Engineer: The target is a DinB-like domain-containing protein from Chloroflexota, and the site spans several of its helices and neighbouring loops.

Target sequence: MNKTDVLETIRSAHTSLEDLLAPLSERQFCTATLEGQRSIKDILAHIAAWERLCADSIAELVHGELPSLPAEDDDTRNEQILLENRDRSLHEVQGDFRDAYQQLLRQVGVLFQTLPEEDLNDPHRFPWLEGHSLLAFIAGNSYDHYGEHAEQIRAWLHASKVQE

Starting minibinder, 69 residues: SENEVEFTWREWRKIKREFIRLYRKVKPEASLEEILEAFRKFYKELKKDKEVKKFNLELIKKKMLKFIQ

Co-folded model of the target and the binder:
């Protein structure tokens, strides 16, 4: 994909997720789902945390530094994110969700002004990505991630209606 | 042209974590360097495996065990 297509895909996927969320009540955001005992609020905090990790890694790379990636595995990190955010208000988490997205967009924009498309697409250019391109890393922390959780949220909302 | 699956960045991380875990169960004395070299070979073969059409962790774990053993 070219740079314009990537940015449009990120925005489109995020808008689709926002549209799914827009009609939901506070009760719907805060009720625990059957899957992993997480609420939609918890999912928003989870998305935001990974967006910030991605944005911070990009910022380090743009400044000529090796990105500082966490030592713990993803399951351990996801549990930490949950525990750190679970007791925050819905309003705070919604603000974080929007702020983290804007931070990611800004850093992706700066990155795209810094590197050519061939470097962004090369799965070997950045050894810390272990055979994945920088664009794959961005996708996994943006539009692939939004899509995955949008499907999860839709399934939960459908199951809730059927049980009522 | 090739039968090569594209895994997302998150799917790759799940596959890598499970490979390291299973490898250590089978070969508890293995160094991290040995495991990572084996993973690079496994992952390259996995992406070309005609039975693997998309991410399916249970199928992939079966192929991990065959590869390690």
């Amino acid at each position: 994909m070219n740079k314009t297509d990537v940015l449009e895909t990120i925005r489109s996927a995020h808008t689709s997720l926002e549209d799914l969320l827009a009609p939901l009540s506070e009760r719907q955001f805060c009720t625990a789902t059957l899957e992993g005992q997480r609420s939609i609020k918890d999912i928003l905090a989870h998305i935001a945390a990974w967006e910030r990790l991605c944005a911070d890694s990009i910022a380090e790379l743009v400044h000529g530094e090796l990105p500082s990636l966490p030592a713990e595995d993803d399951d351990t990190r996801n549990e930490q994110i949950l525990l750190e955010n679970r007791d925050r208000s819905l309003h705070e988490v919604q603000g974080d969700f929007r702020d983290a997205y804007q931070q990611l967009l800004r850093q992706v924009g700066v990155l795209f002004q810094t590197l050519p498309e061939e470097d962004l697409n090369d799965p070997h250019r950045f050894p810390w990505l272990e055979g994945h391109s920088l664009l794959a890393f961005i996708a996994g922390n943006s539009y692939d991630h939004y899509g995955e959780h949008a499907e999860q949220i839709r399934a939960w909302l459908h199951a809730s209606k059927v049980q009522e | 042209s090739e039968n090569e699956v594209e895994f997302t960045w998150r799917e790759w991380r799940k596959i890598k974590r499970e490979f390291i875990r299973l490898y250590r169960k089978v070969k508890p004395e293995a160094s991290l360097e040995e495991i990572l070299e084996a993973f690079r070979k496994f992952y390259k073969e996995l992406k070309k495996d005609k039975e693997v059409k998309k991410f399916n962790l249970e199928l992939i774990k079966k192929k991990m065990l065959k590869f390690i053993q």

Analyst: The binder meets that site mainly through its first helix. Every structure and every effect on binding here is computed rather than measured.

Engineer: The first swap is W to I at position 9 in that helix, where the tryptophan lies against target W50, F137, G140 and N141. What happens?

Analyst: The variant ranks lower and has no reliable placement on the target. Isoleucine is hydrophobic too, but probably cannot cover the surface that the broad ring does.

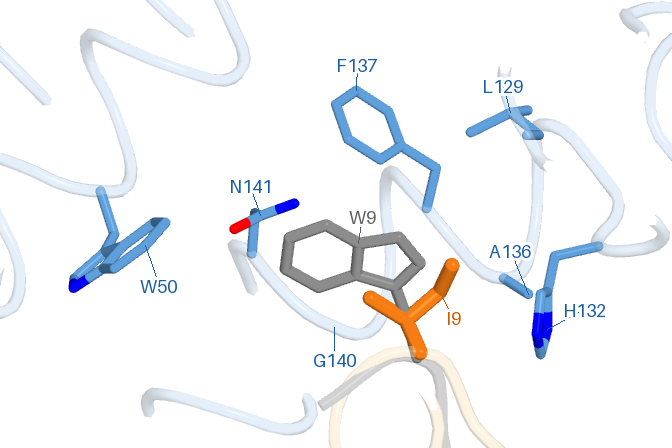
W to I at position 9, with the old side chain gray, the new one orange and target residues, including W50, F137 and G140, blue. Here and below, any dashes link polar atoms that lie close in one sampled model; only those that persist from model to model count as bonds in the text.

Engineer: What about K to E at position 54, a loop residue with no consistent target contact?

Analyst: Predicted affinity is higher, and this becomes the working design. E54 makes no lasting contact either. Elsewhere, binder R10 gains packing with target D144 and a salt bridge to E148, and binder R24 pairs with target D73. Binder W9, R10 and K16 lose their links to target W50, N141 and E130, respectively. Any benefit seems indirect.

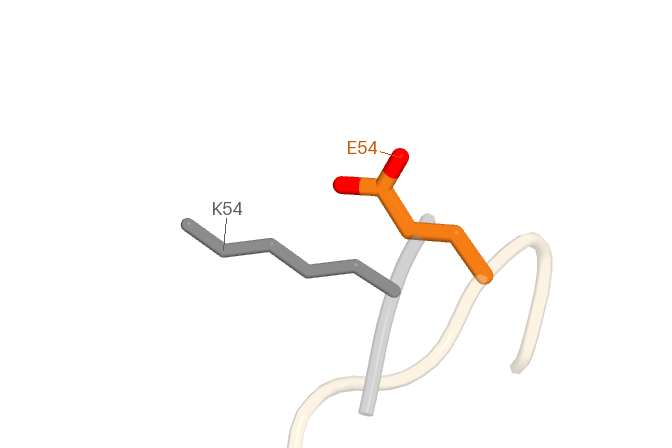
K to E at position 54, with no target residue near enough to draw.

Engineer: Take R to K at position 10 with R to S at position 13. R10 touches target G140, D144 and H145 and pairs with E148, while R13 pairs with target D74.

Analyst: That variant ranks far lower, and its binding position is uncertain. Both salt bridges may suffer, but the blame cannot be divided between the swaps.

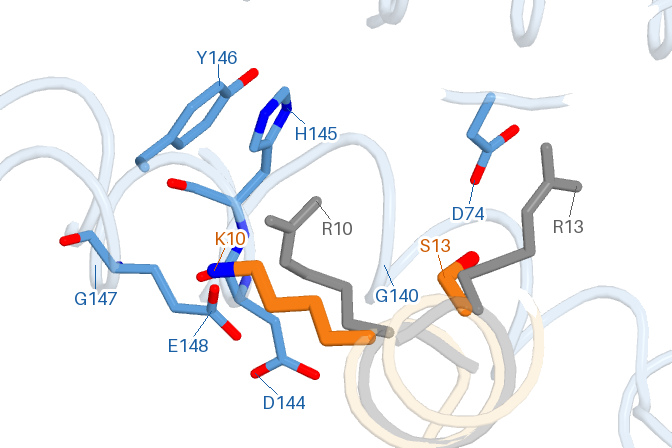
R to K at position 10 and R to S at position 13, laid onto the earlier design's pose near target D74, H145 and E148.

Engineer: And R to Y at position 13 alone, replacing the partner of target D74?

Analyst: Predicted affinity is much lower, with no dependable pose. A stiff, bulky ring may fit poorly beside that aspartate.

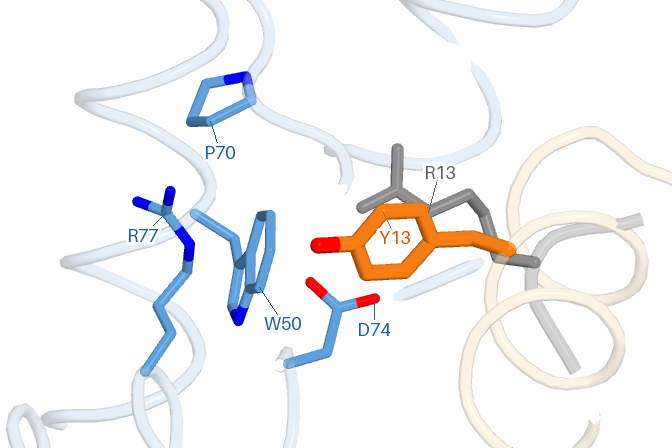
R to Y at position 13, near target W50, P70, D74 and R77.

Engineer: Further along helix 1, R17 rests against target D75 and forms a salt bridge with it. How does R to K at position 17 fare?

Analyst: It ranks lower, and its contacts cannot be assigned reliably. Lysine keeps the charge, so arginine's reach or its flat, hydrogen-bonding tip may matter.

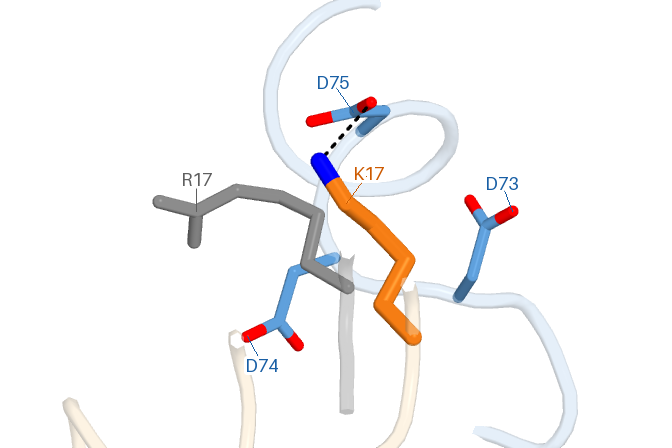
R to K at position 17, beside target D73, D74 and D75.

Engineer: What about R to Y at position 10, where arginine runs along target G140, D144 and H145 to pair with E148?

Analyst: Predicted affinity is lower, and the docking is unclear. Tyrosine offers packing surface, but this acidic patch likely prefers a positive charge.

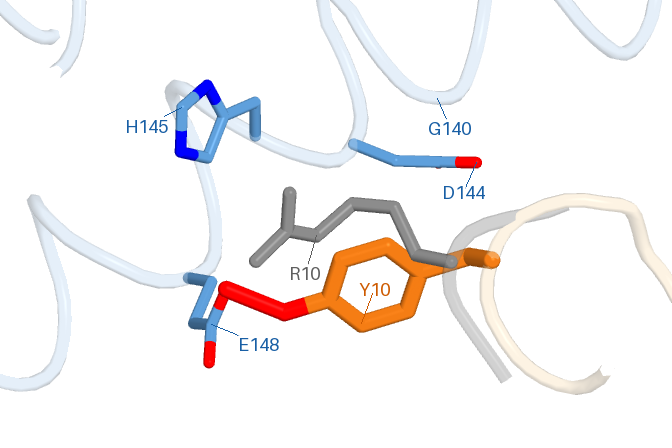
R to Y at position 10, with target G140, D144, H145 and E148.

Engineer: In the working design, W9 sits against target H132, F137 and G140. What does W to L at position 9 do?

Analyst: The variant ranks far lower, without a trustworthy pose. Like isoleucine, leucine probably lacks the broad aromatic face that suits the target's rings and the backbone at its glycine.

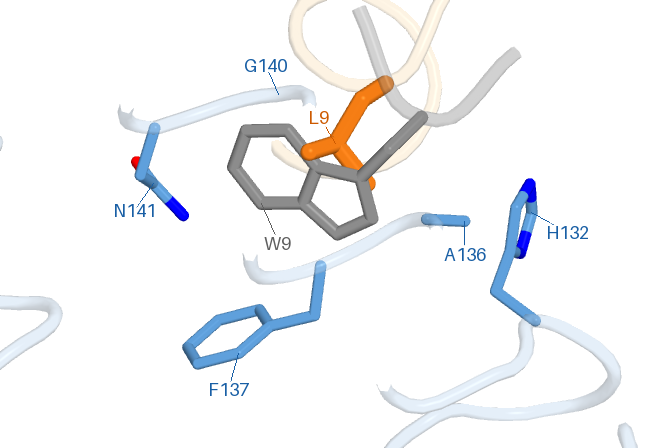
W to L at position 9, near target H132, F137 and G140.

Engineer: K14, also in helix 1, forms a salt bridge with target E148. How about K to N at position 14?

Analyst: Predicted affinity is about the same, so K14 stays. Asparagine has no persistent target contact. The bridge appears dispensable, perhaps because binder R10 also pairs with that glutamate.

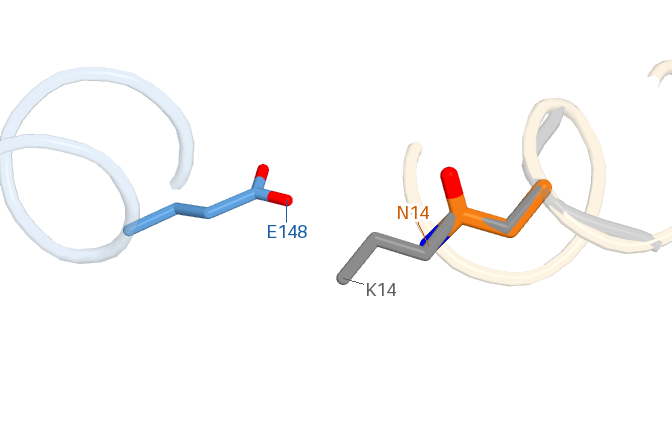
K to N at position 14, beside target E148.

Engineer: Next is W to R at position 12, where the ring leans on target E130 and H132.

Analyst: This ranks much lower, and no convincing complex emerges. Arginine could in principle pair with the glutamate, but apparently that cannot replace the ring's packing.

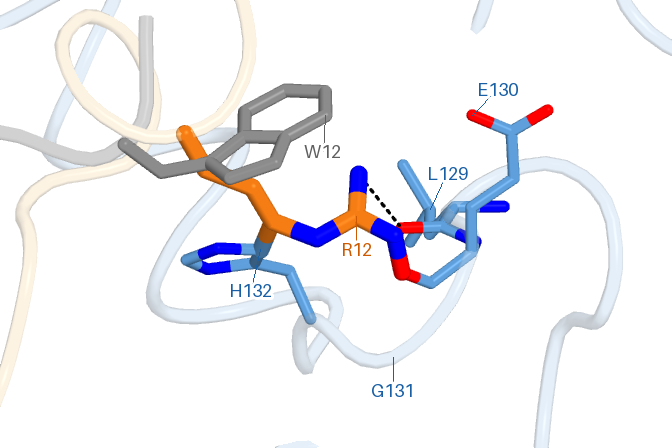
W to R at position 12, near target L129, E130, G131 and H132.

Engineer: What about R to Q at position 13, where arginine has its salt bridge to target D74?

Analyst: Predicted affinity is far higher, and the swap joins E54 in the working design. Q13 hydrogen-bonds to target D74, binder L32 gains contact with target D73, and binder R10 loses its packing with target D144. Glutamine may fit more easily than arginine or tyrosine while reaching further than serine, though serine appears only in a paired swap.

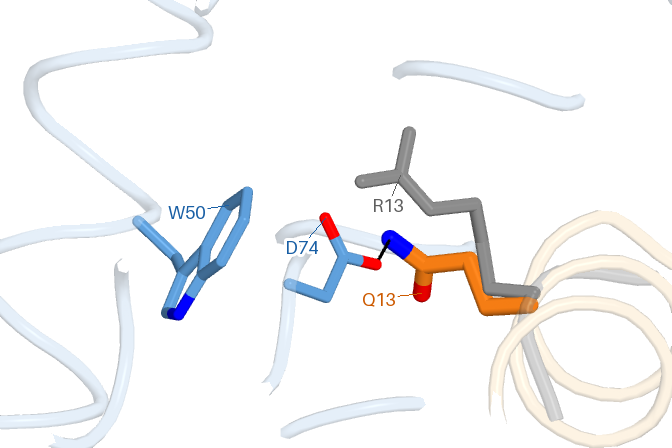
R to Q at position 13, with target W50 and D74.

Engineer: With Q13 present, W9 touches target L129, H132, F137 and G140. How does W to L at position 9 fare here?

Analyst: Again it ranks far lower and cannot be placed with confidence. The preference for the large ring seems to hold in both backgrounds.

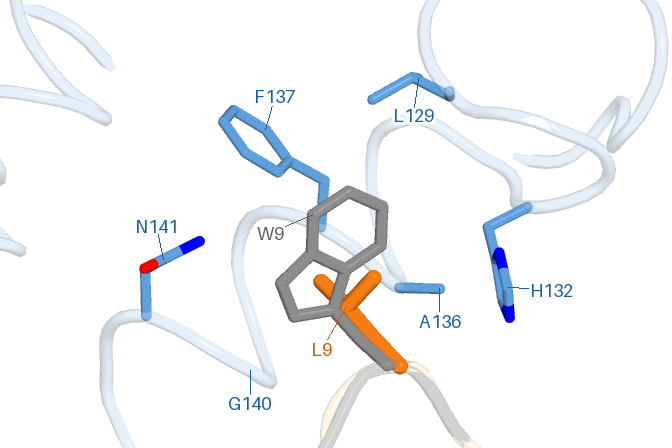
W to L at position 9, laid onto the earlier design's pose near target L129, H132, F137 and G140.

Engineer: And R to A at position 10? The arginine now lies against target G140 and H145 and still pairs with E148.

Analyst: Predicted affinity is far lower. Alanine keeps no regular contact with the target, presumably because it has neither the length nor the charge.

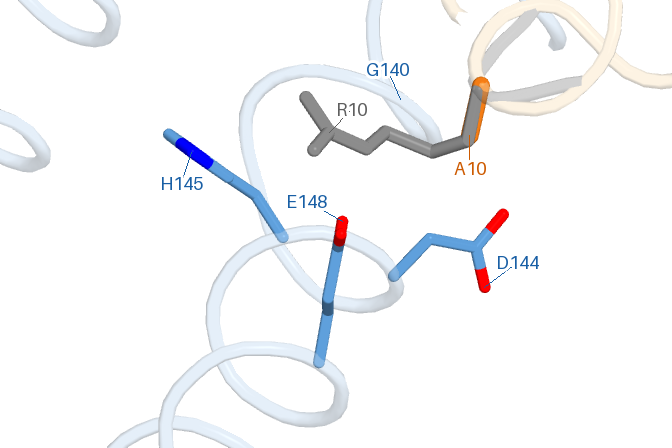
R to A at position 10, near target G140, D144, H145 and E148.

Engineer: Binder F7, in a loop, hydrogen-bonds through its backbone to target H132. What follows from F to M at position 7?

Analyst: The ranking is essentially unchanged, and F7 stays. Methionine only grazes target H132. Since the original contact uses the backbone, the side chain may matter little.

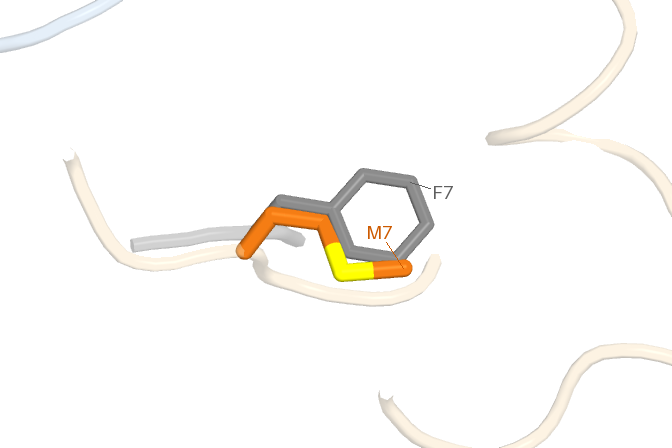
F to M at position 7, with no target residue close enough to show.

Engineer: Consider W to K at position 12, replacing the ring against target E130 and H132.

Analyst: Predicted affinity is much lower, and the bound arrangement is uncertain. As with arginine, a flexible charged chain seems a poor substitute for a flat aromatic surface.

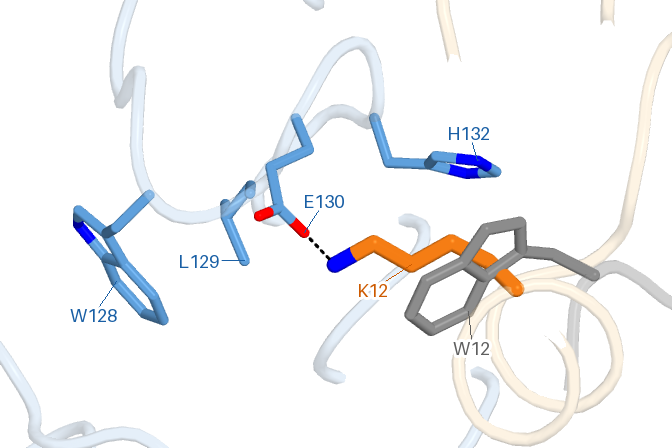
W to K at position 12, near target W128, L129, E130 and H132.

Engineer: What about W to F at position 12 with M to E at position 64? W12 touches target E130 and H132, while M64, in helix 3, has no stable target contact.

Analyst: The variant ranks higher, so both swaps enter the working design. F12 keeps the tryptophan's partners, and E64 does not settle against the target. Binder K16 regains its salt bridge to target E130, while binder R40 loses its own and Q13 loses its hydrogen bond to target D74. A smaller ring appears sufficient, but neither swap can be credited alone.

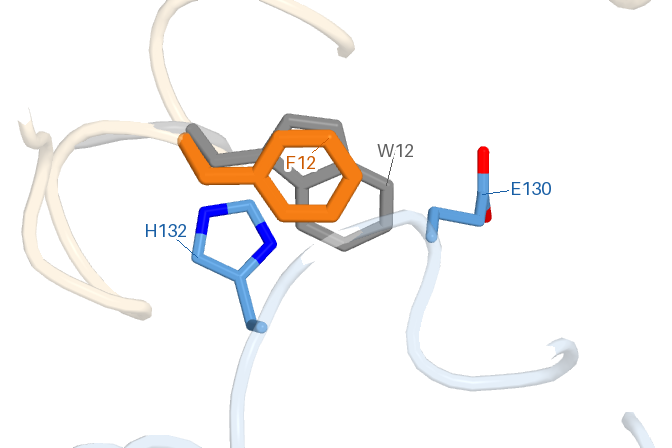
W to F at position 12, beside target E130 and H132.

Engineer: L32, in binder helix 2, now rests on target E72. How does L to G at position 32 do?

Analyst: It ranks far lower. Glycine makes no sustained contact, and binder R21 loses its salt bridge to target D75. Binder R17 gains packing and a salt bridge there, and R10 gains a hydrogen bond to the backbone of target G140, but these apparently do not compensate. Lost packing or a helix loosened by glycine could explain the drop.

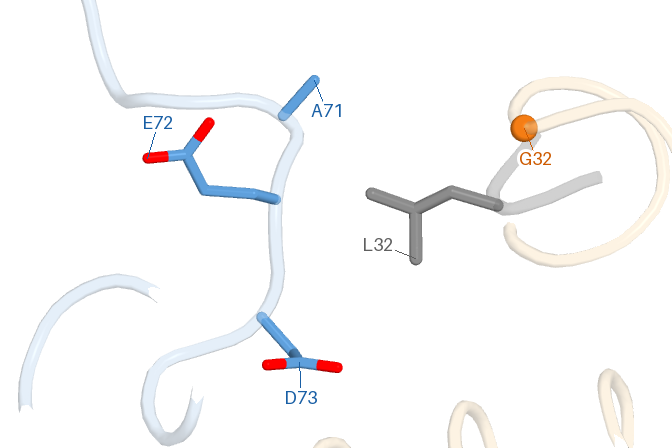
L to G at position 32, near target A71, E72 and D73.

Engineer: Which design ranks highest overall?

Analyst: The one carrying F12, Q13, E54 and E64. It ranks far higher than the start, and its interface is predicted with confidence.

Its sequence: SENEVEFTWREFQKIKREFIRLYRKVKPEASLEEILEAFRKFYKELKKDKEVKEFNLELIKKKELKFIQ

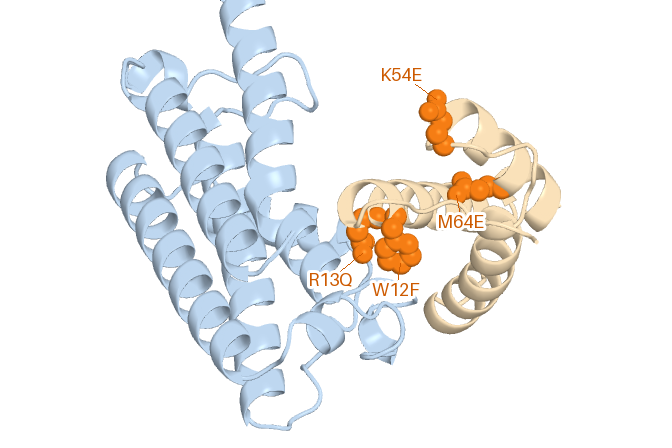
The whole final complex, with the target pale blue, the binder pale orange and side chains that differ from the start as orange spheres.

Engineer: So what does this target want from a binder?

Analyst: The predictions favor a helix with aromatic packing beside polar contacts. They prefer tryptophan at position 9 against target L129, H132, F137 and G140, and an aromatic ring at 12 against target E130 and H132. For the acidic patches, they favor arginine at 10 reaching target E148, glutamine at 13, and arginine at 17 near target D74 and D75. Leucine at 32 adds packing against target E72.

Binder K16, I20, R21, R24 and Y43 also make modelled contacts, though no swap tests them. Positions 7 and 14 tolerate the swaps tried, and glutamate at 54 helps for reasons the contacts leave unclear. The predictions argue against smaller aliphatic residues at 9, tyrosine or alanine at 10, positive charges at 12, tyrosine at 13, lysine at 17 and glycine at 32.